Mutating a minibinder against 7,8-dihydroneopterin aldolase

The target was 7,8-dihydroneopterin aldolase from Actinomycetes.

Target sequence: MHDPLRQPPGDPVIGREEDPFGDRERSLLPGPSERGQRGAGPWRVPDRISLKGLRVRGRHGVLPAERELGQEFVVDVVLFLDTAPAAAGDDLTLTVHYGELAEDLARVVAGEPVDLIETLAQRLADVCLAREQVWSVEVSVHKPAAPIPLPFDDVVVTITRSRS

Starting binder sequence: MTLPELLEEHKQILFYGTKALIQTIAKAEMAKRELAEGKGSPERREELKIRIEFLEKAAKDFFPGVKGYLEFVDAFEAFVKANQ

A model of the two together, with the target as the first chain:
Amino acid sequence: MHDPLRQPPGDPVIGREEDPFGDRERSLLPGPSERGQRGAGPWRVPDRISLKGLRVRGRHGVLPAERELGQEFVVDVVLFLDTAPAAAGDDLTLTVHYGELAEDLARVVAGEPVDLIETLAQRLADVCLAREQVWSVEVSVHKPAAPIPLPFDDVVVTITRSRS
Amino acid sequence: MTLPELLEEHKQILFYGTKALIQTIAKAEMAKRELAEGKGSPERREELKIRIEFLEKAAKDFFPGVKGYLEFVDAFEAFVKANQ
């Protein structure tokens, strides 16, 4: 009975966990070499814009069935940028238009298939970094229908890329 | 119910159907890998052959239905977008 065959324990989890990124760890280092205090306390985190839960059908993967039928992928991106200039002037040209970004990301996911979701994640990061205001991005690609013959909720690849 | 809400329901059904088919294929592939290793008893190897045949037939039988539903959902999505 301990055949590699297994039964899913119930309905698989559809979609993704909310906000798996969390805040960056803050540093409290009051030592003698403060390295030029950064003005605000050590609890300050960088500004960011998050686009989460973008669901798009794509054909990524190595199986013929994946290429022919596709499956739903979920994309989260966290864009690191300075929002103060746009806010100071209420100037849309100084920030990221997240509607246009969502469309560009969706076009990549629905577009030319790749074998690895790591490759897809890199291409999505490139789209994000093409916005000049963005100095770093964290991209998560979820593949909840991955061809794994075992019970699981999700497969996620998360990468971080910075402007060079 | 709005057209976009109905479209979302169809996409969820398609997701479940697609996942089930892909998992059936993955189970057949896992059984094939075990069989190719040649390590099991003769009884285990015969069980694997029967299991592969069953899983491959199930996948073959379900594939056209999933593909047809995908084509319907794609057409319905195009209709919803055209009426926004």

All structures and binding outcomes described here were predicted by computation, and none was measured.

Design 1 introduced Phe63Tyr and Lys67Glu into the second helix of the starting binder, the initial baseline. Phe63 lay against the target's helical residues Ala65, Glu68 and Leu69, while Lys67 touched Leu69 and formed a salt bridge with Glu68. The pair was predicted to be neutral and was not kept. Tyr63 hydrogen-bonded to target Glu68 and still touched Ala65 and Leu69, whereas Glu67 retained only Leu69. The new hydrogen bond may have offset the lost salt bridge.

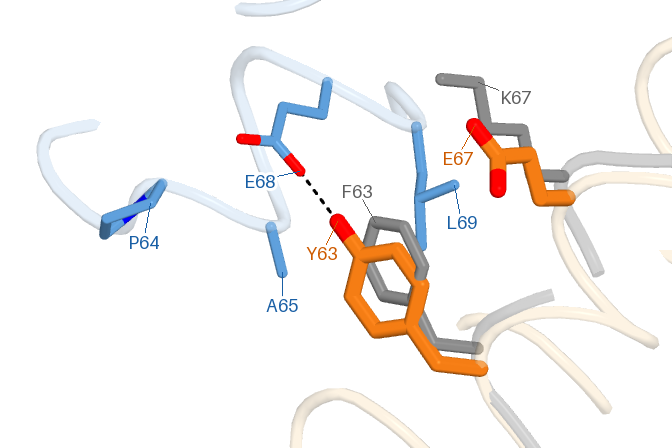
Phe63Tyr and Lys67Glu, with old side chains in gray, new ones in orange, and target Pro64, Ala65, Glu68 and Leu69 in blue. In every panel, a dashed line is a polar contact in that particular model; the text goes by what most predictions agree on, which may be fewer bonds.

Design 2 combined Phe15Tyr with Phe63Trp. Phe15, in the binder's first helix, rested on Pro144 in a target loop, and Phe63 on target Ala65, Glu68 and Leu69. Predicted affinity was essentially unchanged, and the baseline stood. Both replacements preserved the old contacts, with Tyr15 also reaching target Glu72 and Trp63 reaching Pro64. These sites apparently had room for larger aromatic groups, although the extra contact brought no net benefit.

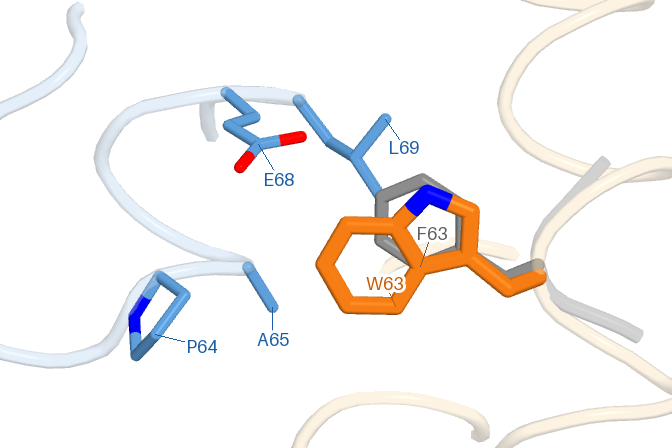
Phe63Trp beside target Pro64, Ala65, Glu68 and Leu69.

Design 3 carried Gln23Leu and Lys67His. Gln23, in the first helix, hydrogen-bonded to the backbone of target Ile148, and Lys67 paired with target Glu68. Predicted affinity was far lower than for the baseline. The binder could not be placed reliably on the target, so its new contacts were unknown. Leucine cannot form a side-chain hydrogen bond and histidine is usually uncharged, so either mutation could have contributed.

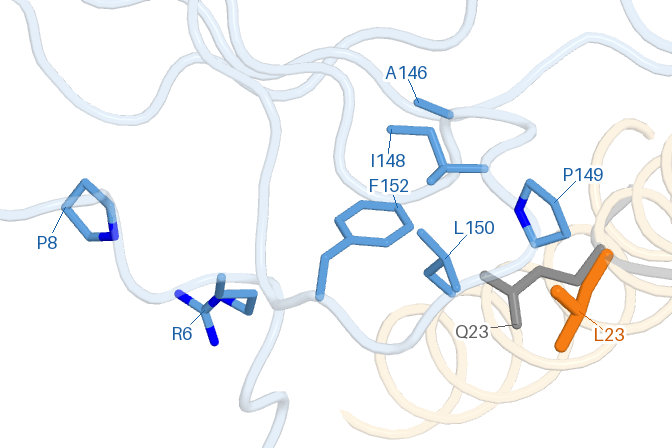
Gln23Leu with nearby target residues, including Ala146, Ile148, Pro149 and Leu150.

Design 4 made the single mutation Leu14Asn in the first helix, where leucine lay against Arg57 on a target strand. The change was predicted to be deleterious. Asn14 only grazed Arg57, and binder Thr18 lost its hydrogen bond to the same arginine. Leucine probably supplied a nonpolar surface that held the long arginine side chain in position for Thr18.

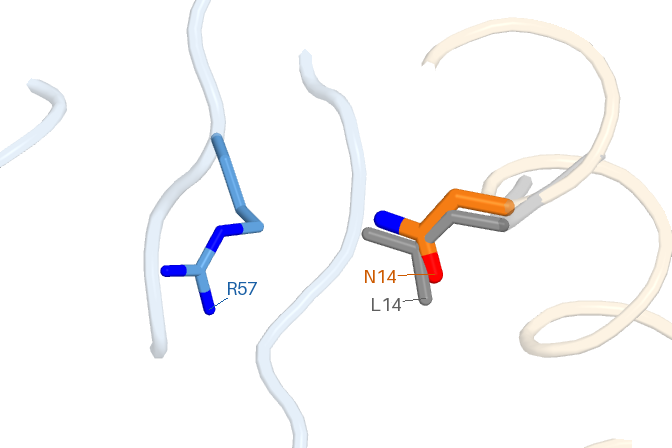
Leu14Asn beside target Arg57.

Design 5 placed Thr18Leu and Glu34Ile in the first helix. Thr18 hydrogen-bonded to target Arg57 and touched Gln71, while Glu34 had no lasting contact with the target. Predicted affinity decreased. Leu18 met target Leu69 instead, and Ile34 remained unengaged. Target Arg57 gained a salt bridge to binder Asp74 but parted from binder Leu14, and binder Phe63 lost target Ala65. Removal of the threonine hydroxyl plausibly caused this rearrangement, though Glu34Ile could have shared in the cost.

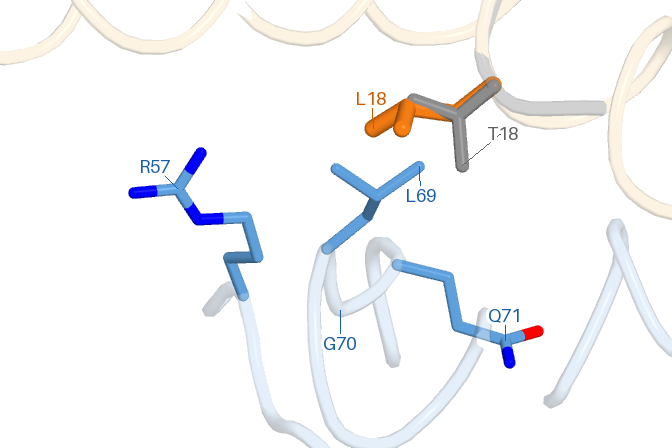
Thr18Leu among target Arg57, Leu69, Gly70 and Gln71.

In design 6, Gln23Phe replaced the hydrogen-bond partner of the target's Ile148 backbone, and Phe63Leu replaced the ring lying on target Ala65, Glu68 and Leu69. Together they were predicted to be damaging, and the starting sequence remained the baseline. No dependable binding arrangement emerged. As in design 3, a nonpolar residue at position 23 may have left the target backbone without a partner, but the smaller side chain at 63 could also have mattered.

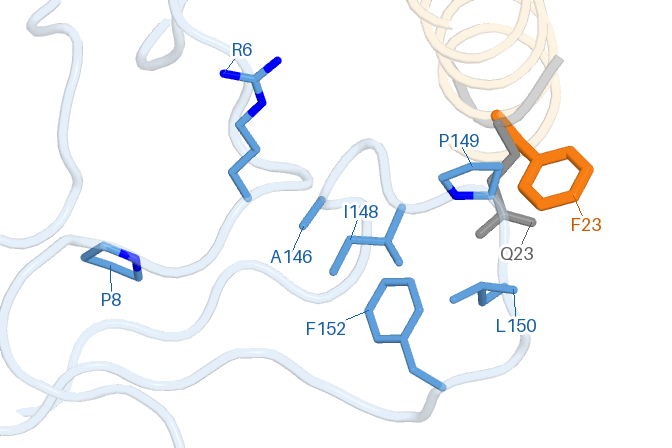
Gln23Phe with nearby target residues, including Ile148, Pro149, Leu150 and Phe152.

Design 7 paired Gln12Lys in the first helix with Glu56Asp in the second. Neither original residue touched the target consistently. Predicted affinity increased, and this design became the baseline. Lys12 and Asp56 formed no persistent target contacts either, so the contacts did not explain the gain.

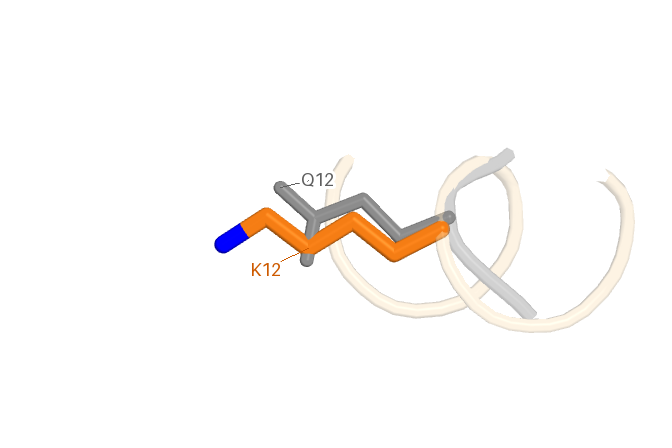
Gln12Lys, with no target residue near enough to be drawn.

Design 8 added Leu6Gln in the first helix and Glu43Lys in the second, at positions lacking any regular target partner. The combination was predicted to be advantageous, and both mutations joined the baseline. Neither new residue engaged the target, and the hydrogen bond from binder Gln23 to target Ile148 was absent from this model. The benefit might have arisen from the binder's altered surface polarity or charge, but the contacts gave no reason for it.

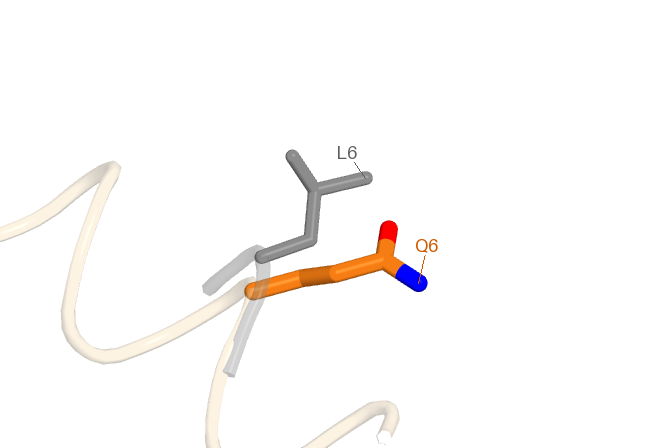
Leu6Gln, with no target residue within drawing range.

Design 9 introduced Gly65Val alone, at a second-helix position with no sustained target contact. Predicted affinity was higher, and the mutation was carried into the baseline. Val65 likewise stayed out of the interface. Because glycine makes a helix flexible, valine may have steadied the segment that presented binder Phe63, Val66 and Lys67 to the target.

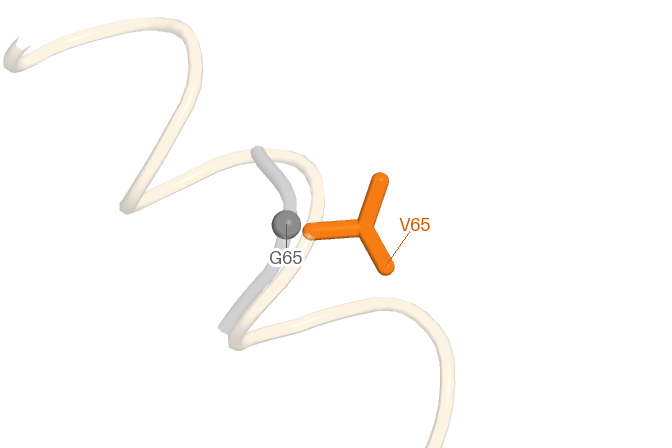
Gly65Val, with no target residue close enough to appear.

Design 10 brought Ala26Phe and Met30Tyr into the first helix. Ala26 sat against the target loop at Pro147, Ile148 and Pro149, and Met30 touched Pro149. The pair was predicted to be strongly deleterious. The aromatic residues reached the same partners, but binder Val66 lost contact with target Leu69. Extra bulk against the loop may have shifted the binder enough to loosen its second helix from the target.

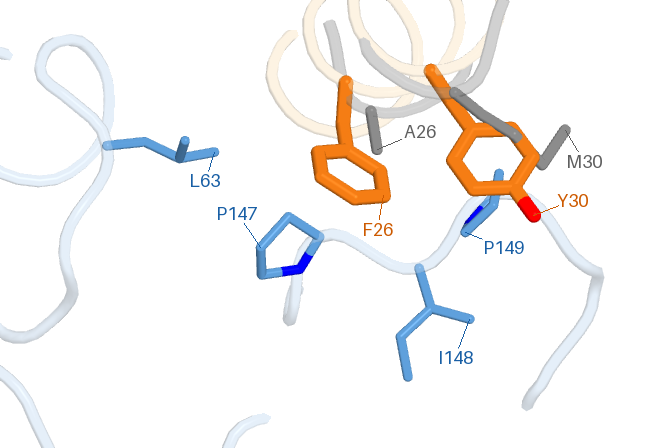
Ala26Phe and Met30Tyr beside target Leu63, Pro147, Ile148 and Pro149.

Design 11 combined Thr18Leu with Lys27Met, both in the first helix. Thr18 contacted target Arg57 and Gln71, and Lys27 lay along target Pro149. Predicted affinity decreased sharply from the baseline. Met27 kept the proline contact, while Leu18 again turned to target Leu69. Target Arg57 once more exchanged binder Leu14 for Asp74, and binder Val66 lost target Leu69. The resemblance to design 5 suggested that the new salt bridge was a poor substitute for the arrangement around Thr18, although Thr18Leu was never tested alone.

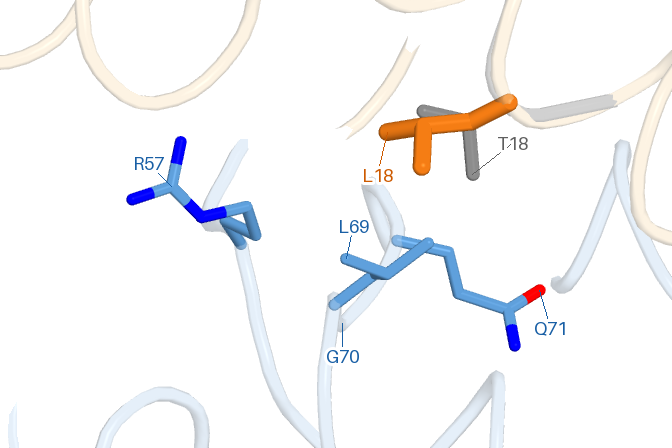
Thr18Leu with target Arg57, Leu69, Gly70 and Gln71.

Design 12 contained Ile25Leu and Leu70Arg. Ile25, in the first helix, lightly brushed target Leu63 and Ala65, while Leu70, in the second, rested on target Arg57 and Leu69. Predicted affinity was lower than for the baseline. Leu25 kept only a faint contact with Ala65. Arg70 retained both partners but came close to target Arg59, making repulsion between positive charges a likely contributor.

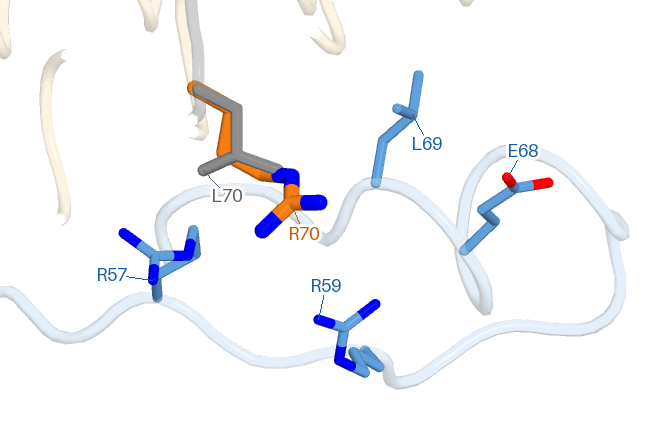
Leu70Arg among target Arg57, Arg59, Glu68 and Leu69.

Design 13 made one first-helix mutation, Lys19Ile. The lysine hydrogen-bonded to the backbone of target Pro144 and lay against Pro144, Ala145 and Phe152. Its replacement was predicted to be severely damaging. Ile19 touched only Ala145, and although binder Phe15 gained target Glu72, binder Val66 lost target Leu69. Lysine seemed to suit this loop because its long hydrocarbon stem offered packing and its amino group could reach a backbone carbonyl. Isoleucine has neither that reach nor a side-chain donor.

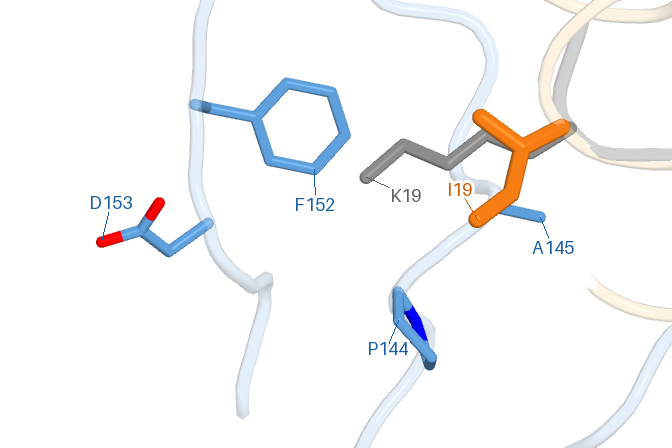
Lys19Ile beside target Pro144, Ala145, Phe152 and Asp153.

Design 14 carried Ala26Phe by itself, replacing the alanine next to target Pro147, Ile148 and Pro149. Predicted affinity was much lower. Phe26 touched the prolines but not Ile148, and binder Val66 again separated from target Leu69. This mutation was thus sufficient for a large predicted loss without the Met30Tyr of design 10, probably because a ring could not fit where a methyl group had sat.

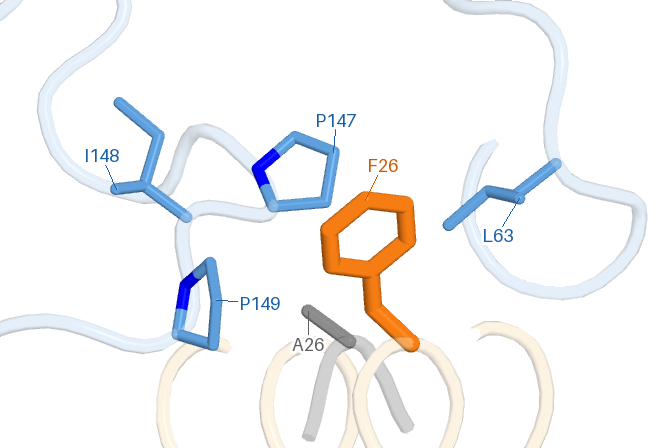
Ala26Phe beside target Leu63, Pro147, Ile148 and Pro149.

Design 15 joined His10Ala to Lys12Gln, which restored the starting residue at position 12. Neither first-helix residue had a stable target contact. The mutations were predicted to be tolerated, with no clear change, and the baseline was retained. Ala10 and Gln12 also lacked target partners. The result hinted that Lys12 was dispensable, but the accompanying His10Ala prevented assigning the gain in design 7 to Glu56Asp.

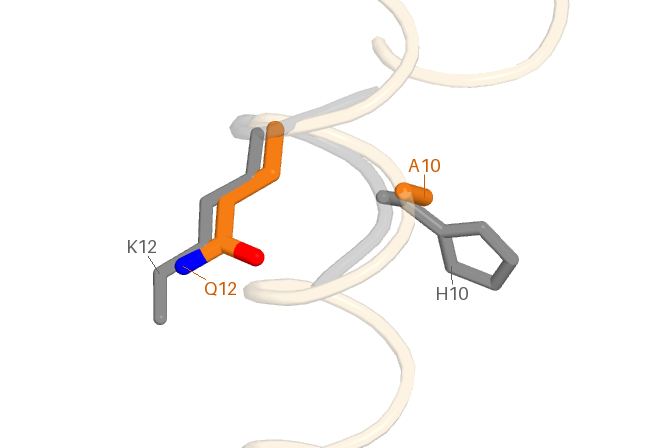
Lys12Gln and His10Ala, with no target residue near enough to be shown.

Design 16 combined Leu14Glu with Phe63Arg. Leu14 lay against target Arg57, and Phe63 covered target Ala65, Glu68 and Leu69. The pair was predicted to be highly deleterious. Both new residues formed salt bridges, Glu14 with Arg57 and Arg63 with Glu68, but the original packing disappeared. Binder Thr18 lost target Arg57 and Gln71, and target Leu69 lost binder Val66 while gaining binder Leu21. Charge pairs, which are costly to strip of water, apparently could not repay the lost packing and hydrogen bond.

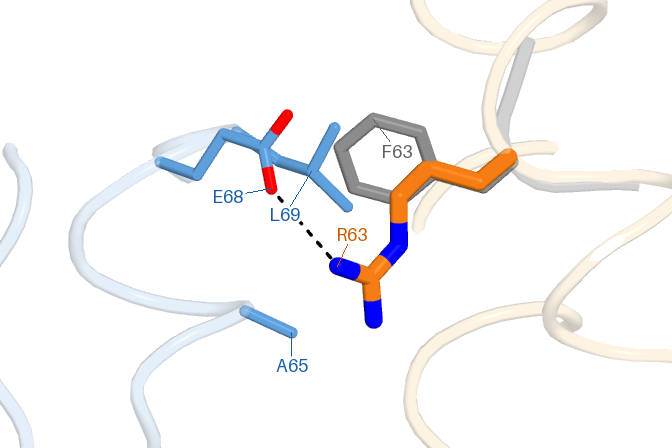
Phe63Arg near target Ala65, Glu68 and Leu69, with the old binder superimposed on the new pose.

The best sequence overall was design 9, which carried Leu6Gln, Gln12Lys, Glu43Lys, Glu56Asp and Gly65Val. Its predicted affinity was far higher than that of the starting binder. Its interface was modelled with confidence and included the hydrogen bond from binder Gln23 that had been missing in design 8.

Final binder sequence: MTLPEQLEEHKKILFYGTKALIQTIAKAEMAKRELAEGKGSPKRREELKIRIEFLDKAAKDFFPVVKGYLEFVDAFEAFVKANQ

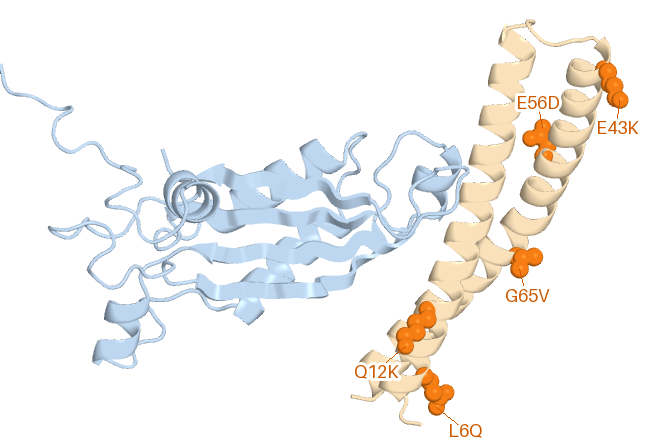
The whole final complex, with the target in pale blue, the binder in pale orange and the side chains that differ from the start as orange spheres.

Against this target, the predictions favored preserving the original contact residues. Around target Arg57, they favored nonpolar leucines at binder positions 14 and 70 and a small hydrogen-bonding threonine at 18. Along the target loop from Pro144 to Phe152, they favored a long donor such as lysine at binder position 19, a residue as small as alanine at 26 and, less certainly, glutamine at 23. Aromatic residues suited binder position 15, against target Pro144, and position 63, against the target helix. Contact between binder Val66 and target Leu69 vanished in several of the largest predicted losses. Binder Glu8, paired with target Arg55, and binder Ile22, against target Gln71 and Pro147, were never varied, while the contacting binder residues Lys27, Met30 and Lys67 changed only alongside other mutations.

The predictions disfavored designs that put bulk at position 26, removed the hydrogen-bonding groups at 18, 19 or 23, placed positive charge near target Arg59, or traded packing at 14 and 63 for salt bridges. Every predicted gain came from positions without steady target contact, so the favored course was to keep the binding face intact and vary the helices that supported it, as in the replacement of a helical glycine.